Q: The target is a C-methyltransferase domain-containing protein from Okeania.

Target sequence: MGAVPATTSAKEESKIISEVENIGDGAVKFNHLFNQLINKWQQKFDEITKKHQKVVVWGAGSKGVTFLTLFKKYNDIEYVVDLNSRKQGMYIGGAGQKIVSPEFLKDYQPEIIIIMNPIYEQEIRQLTYHLGLKSEFILV

Starting minibinder sequence: QELPEGHIPVSARLVLRPGRPPEVHLVLLSPDGERSEQVIRLPGASLREARDRLREYMRPGRDFQRRFIGPR

Computed backbone of the complex, before any changes:
Amino acid sequence: MGAVPATTSAKEESKIISEVENIGDGAVKFNHLFNQLINKWQQKFDEITKKHQKVVVWGAGSKGVTFLTLFKKYNDIEYVVDLNSRKQGMYIGGAGQKIVSPEFLKDYQPEIIIIMNPIYEQEIRQLTYHLGLKSEFILV
Amino acid sequence: QELPEGHIPVSARLVLRPGRPPEVHLVLLSPDGERSEQVIRLPGASLREARDRLREYMRPGRDFQRRFIGPR
């Protein structure tokens, strides 16, 4: 018995769906790709933790905030680098990382730098080279 | 109204009922991959305003797809 009587629900919910927006090829495909992303980074952070490596994120814009919030449970990232002096000294909302200048990294010496905006990769590599860092870079 | 931290909107519907304010019904993905639904009531909103709000609520989902998922 799976049939639903039309008389009760239809009349009480005389509603009109006017606009629909879905991500990707519908929520199902997006959900699969989302879970793949989560699993990929969970593995990466697990390995980083096992190797006792220090990690920073470069970029405290909306992409960086989203990344840090999404993966809050999977990592111990304490610092986010941003060139904008107005952001330096502030903290990432919800996730709690401190926003620092590139010069902070001279003392911190992270083994890994996660770059939020790949378009800035070469600039970041040049700057960190001048700071004396030997970090590995991961692009997002 | 702010979306829950870390949740990604993946679907939105604009629901209209006679005598009731417009509603935006969102489906969200949590950081754990779980789906949830949120209903946002828009008292006083015109139809155009409600459509604009739907688009704005979905912006984080579109941005997330573009920034983290890449090509379909």

A: The structures and binding effects discussed here are predictions, not measurements, and may be mistaken.

Q: Would Q65K with F68Y leave the binder binding the target any differently?

A: Yes, more weakly, by prediction. In the binder's helix, Q65 rests against target I23 and F30, and F68 against target L37, K63, T66, F67 and V140. The variant has no reliable placement. An added charge or hydroxyl may suit this largely nonpolar surface poorly. The starting design remains the reference.

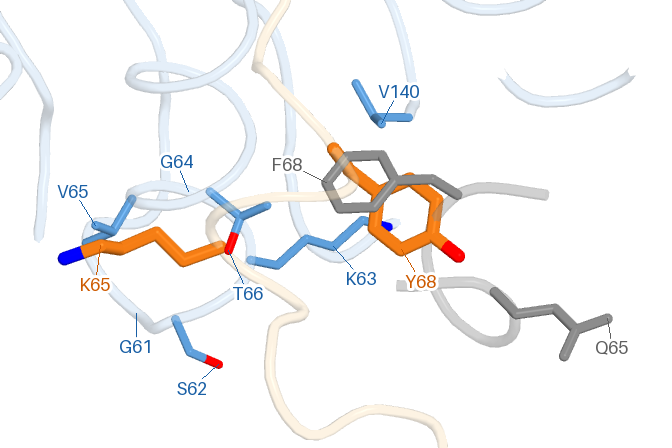
F68Y and Q65K on the earlier pose near target K63, T66 and V140, with old side chains gray, new ones orange and target residues blue. Throughout, dashed lines are the polar contacts of just the one model drawn; only those that persist from model to model count as bonds in the text.

Q: Is the L14F, L47N variant worse at binding than the reference?

A: Yes, it is predicted to be worse. Binder L14 lies in the first strand, pairing its backbone with target S18 and E19 and nestling against both, while binder L47 only grazes S18. Phenylalanine may be too bulky, but the variant's pose is too uncertain to tell.

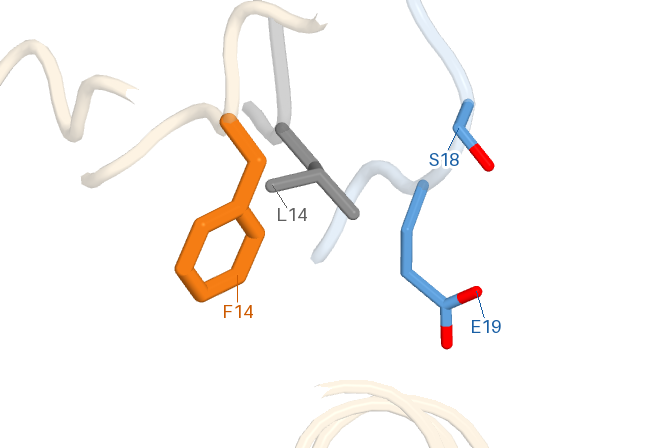
L14F on the earlier pose beside target S18 and E19.

Q: Should R67N and I69L go into the next round?

A: Yes, they seem to boost predicted binding and give a new reference. Binder I69 touches target L33, whereas L69 also reaches F30 and L37. That wider hydrophobic contact may outweigh the losses: binder N67 lacks arginine's hydrogen bond to target S62, and binder Q65 leaves target F30.

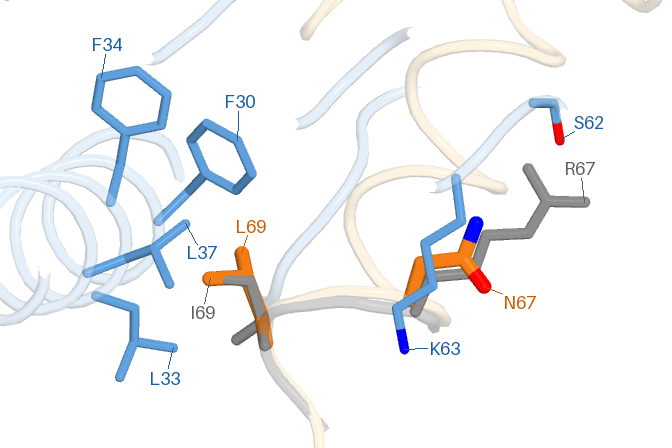
I69L and R67N with target F30, L33, L37, S62 and K63.

Q: Would you keep the P18R, L47M variant or drop it?

A: Either way; modelled binding doesn't shift, so the reference stands. The binder's loop residue P18 touches target S14, while arginine finds no lasting partner. Binder position 47 still only brushes target S18.

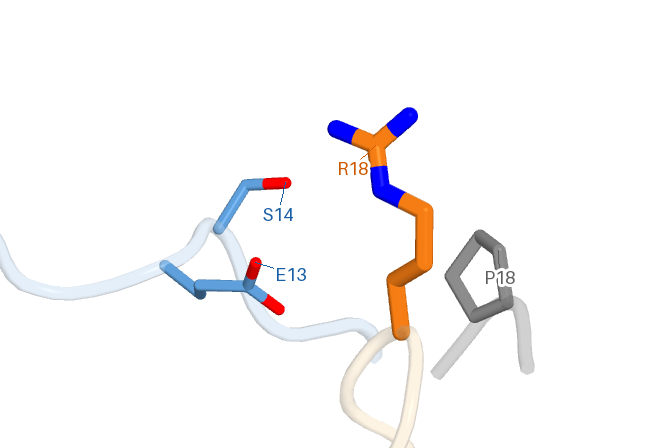
P18R near target E13 and S14.

Q: Relative to the reference, is the R35L, Q65H variant a tighter or a looser binder?

A: Much tighter, in the prediction, and both substitutions carry forward. Binder Q65 touches target I23 and hydrogen-bonds to the G24 backbone; H65 lies against both and adds target F30. Binder position 35 goes from grazing target A27 to grazing N31. The histidine ring plausibly fits better, though its effect is not isolated.

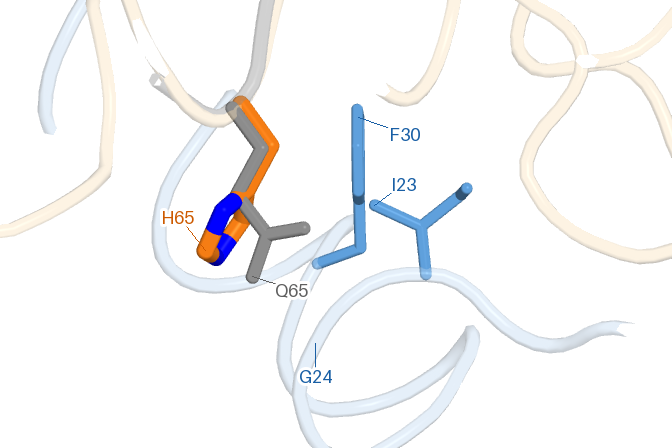
Q65H with target I23, G24 and F30.

Q: Does combining L14F, R17M and F64T strengthen binding?

A: No, predicted binding gets far weaker. In the reference, binder L14 pairs with target S18 and E19, binder R17 meets target K15, and binder F64 sits among target F30, F34, L37, T66 and L70. The variant docks differently, with no stable contact from any new residue. Losing the F64 ring is one likely contributor.

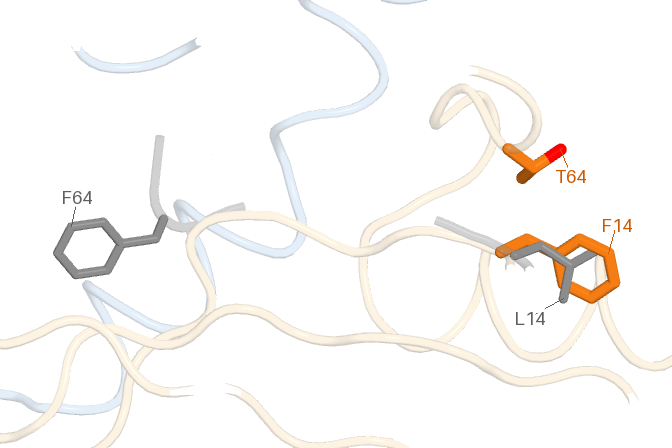
L14F and F64T, with the old binder laid onto the variant's pose.

Q: Would G61L with N67R leave the binder binding any differently?

A: Yes, far more weakly, by prediction, and without a dependable pose. In the binder's helix, G61 skims target I23 and F30, and N67 contacts target K63. Since the starting design accommodates R67, crowding by leucine is the likelier cause.

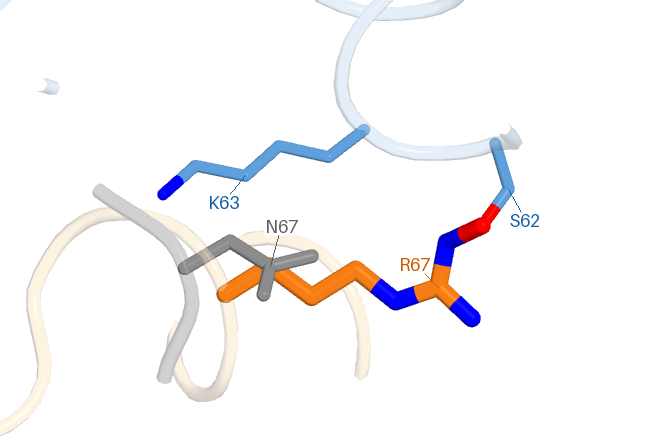
N67R near target S62 and K63.

Q: Is the L29V, N67R variant worse at binding than the reference?

A: No, it is predicted to be better and becomes the reference. Binder R67 recovers its hydrogen bond to target S62. In the binder's second strand, V29 keeps target F30 and F34 but releases N31, while the backbone of binder G33 gains hydrogen bonds to target N31 and N35. The smaller valine may make room for them.

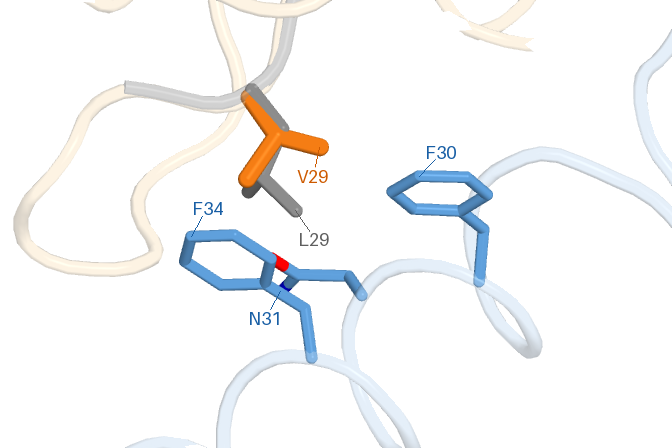
L29V with target F30, N31 and F34.

Q: Should S30T, L47Q and L69F go into the next round?

A: Yes, they seem to boost computed binding, and all carry forward. Binder Q47 hydrogen-bonds to target S18, which leucine hardly reaches. Binder F69 keeps leucine's partners, target F30, L33, F34 and L37, perhaps filling that patch more fully. Binder position 30 still only skims F34. The credit cannot be divided.

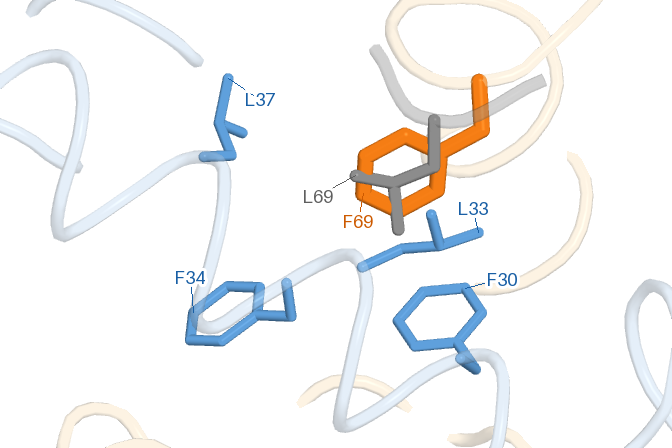
L69F with target F30, L33, F34 and L37.

Q: Would you keep the P18A, M58Y variant or drop it?

A: Drop it; predicted binding suffers badly, and no trustworthy pose emerges. Binder P18 now scarcely meets target S14, but the binder's helix presses M58 against target E21 and I23. A rigid tyrosine ring may not fit where flexible methionine does.

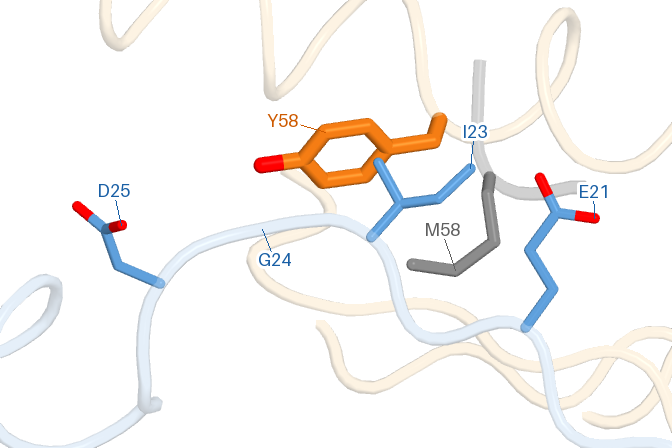
M58Y near target E21, I23, G24 and D25.

Q: Is the V10L, L16T variant a tighter or a looser binder than the reference?

A: Much looser, as modelled, and the pose shifts. Binder L10 keeps valine's backbone bond to target I23 but trades A27 and F30 for side-chain contact with I23, F34 and T66. Binder T16 loses leucine's backbone bond to target I16 and its contact with S18. Extra bulk at position 10 may displace the strand.

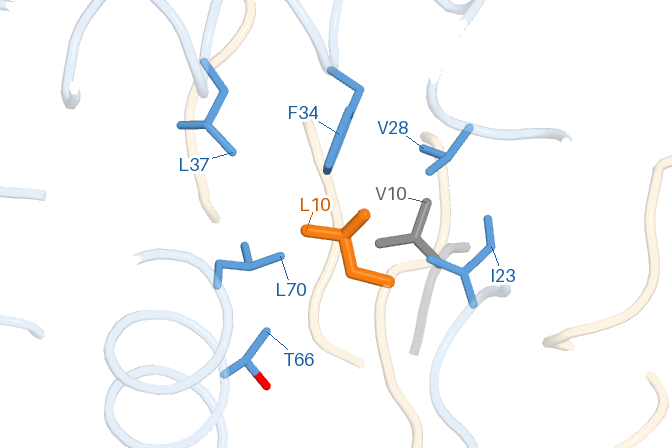
V10L near target I23, F34 and T66, with the old binder laid onto the variant's pose.

Q: Does I8V with A12G strengthen binding?

A: No, binding is expected to weaken. Binder I8 spans target F30 and F34, whereas valine reaches only F30. Binder G12 keeps alanine's backbone bond to target E21, but glycine may loosen the strand. Hydrogen bonds from binder G33 to target N31 and binder R67 to target S62 also disappear.

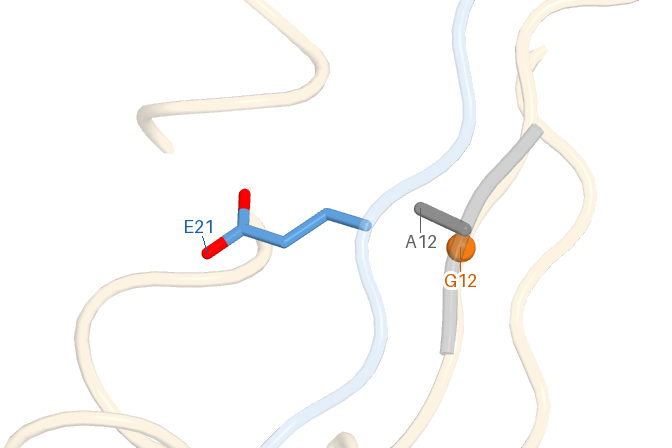
A12G beside target E21.

Q: Would V15T with V27D leave the binder binding any differently?

A: Yes, more weakly, by prediction. Binder V15 leans on target K15, while threonine merely brushes target I16 and I17. Binder position 27 grazes target A27 either way, so aspartate may bring a charge with no partner. Binder R72 also loses its hydrogen bond to target V140.

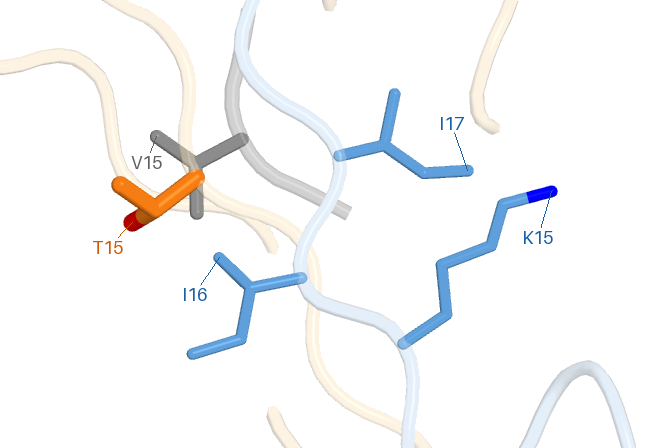
V15T with target K15, I16 and I17.

Q: Is the I8V, R51N variant worse at binding than the reference?

A: Yes, worse in the prediction. Binder N51 touches target E19 as arginine does, though without the complementary charge, and binder V8 again misses target F34. The repeat suggests isoleucine's reach matters, but I8V never appears alone.

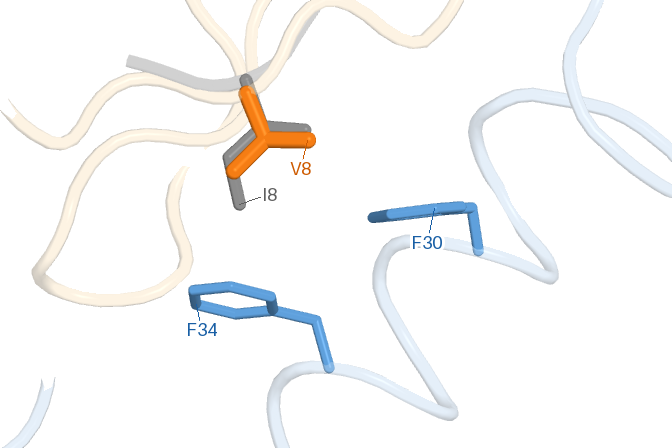
I8V with target F30 and F34.

Q: Should S11K and R72Q go into the design?

A: They are optional; predicted binding seems unaffected, and the reference stays. Binder K11 rests against target N22 in place of serine's hydrogen bond. Binder Q72 loses arginine's bond to the target V140 backbone and most contact with P118, but removes a positive charge near target K63. These effects may cancel.

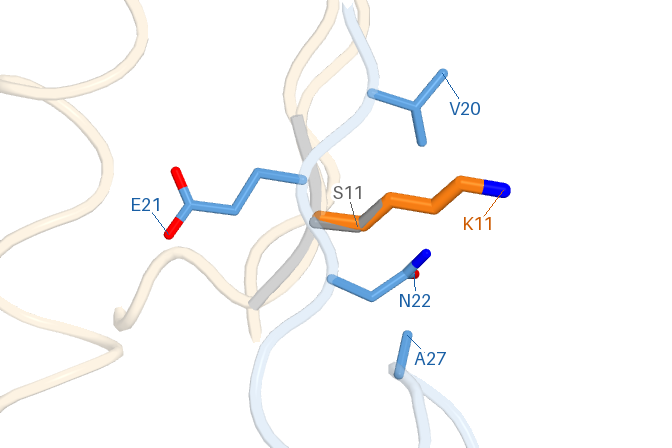
S11K near target V20, E21, N22 and A27.

Q: Would you keep the V10N, L14K variant or drop it?

A: Drop it; modelled binding suffers greatly. Backbone pairing survives, and binder N10 and K14 even add hydrogen bonds to target A27 and S18, respectively. However, binder positions 14 and 16 lose their packing against S18. The new bonds probably fail to repay the cost of stripping water from polar side chains.

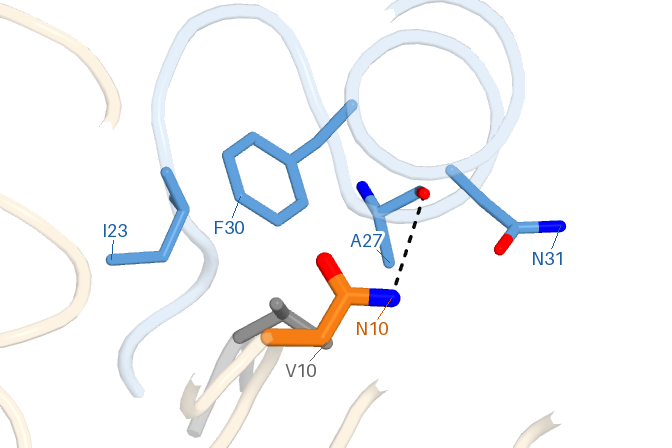
V10N with target I23, A27, F30 and N31.

Q: Which design comes out best overall?

A: The one carrying L29V, S30T, R35L, L47Q, Q65H and I69F, with R67 restored. It is predicted to bind far better than the start, through a confidently modelled interface.

Final sequence: QELPEGHIPVSARLVLRPGRPPEVHLVLVTPDGELSEQVIRLPGASQREARDRLREYMRPGRDFHRRFFGPR

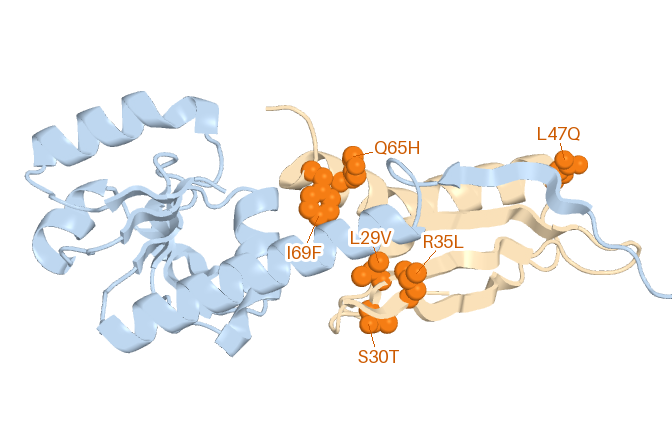
The final complex, with the target pale blue, the binder pale orange and side chains that differ from the start as orange spheres.

Q: What does this target want from a binder?

A: The predictions favor a binder strand pairing its backbone along target I16 to I23, with nonpolar side chains of moderate size: I8, V10, L14, V15 and L16. They also favor covering the target's hydrophobic face around F30, F34 and L37 with binder V29 and the aromatic F64, F68 and F69. Binder M58 and H65 settle against target I23, while binder Q47 and R67 supply hydrogen bonds to target S18 and S62.

Because the substitutions come in groups, individual preferences are inferences. On the binder, the predictions argue against larger or polar residues at 10 and 14, shortening I8, adding bulk at 58 or 61, and placing polar groups at 64 or 68. They favor new hydrogen bonds that leave the nonpolar packing intact.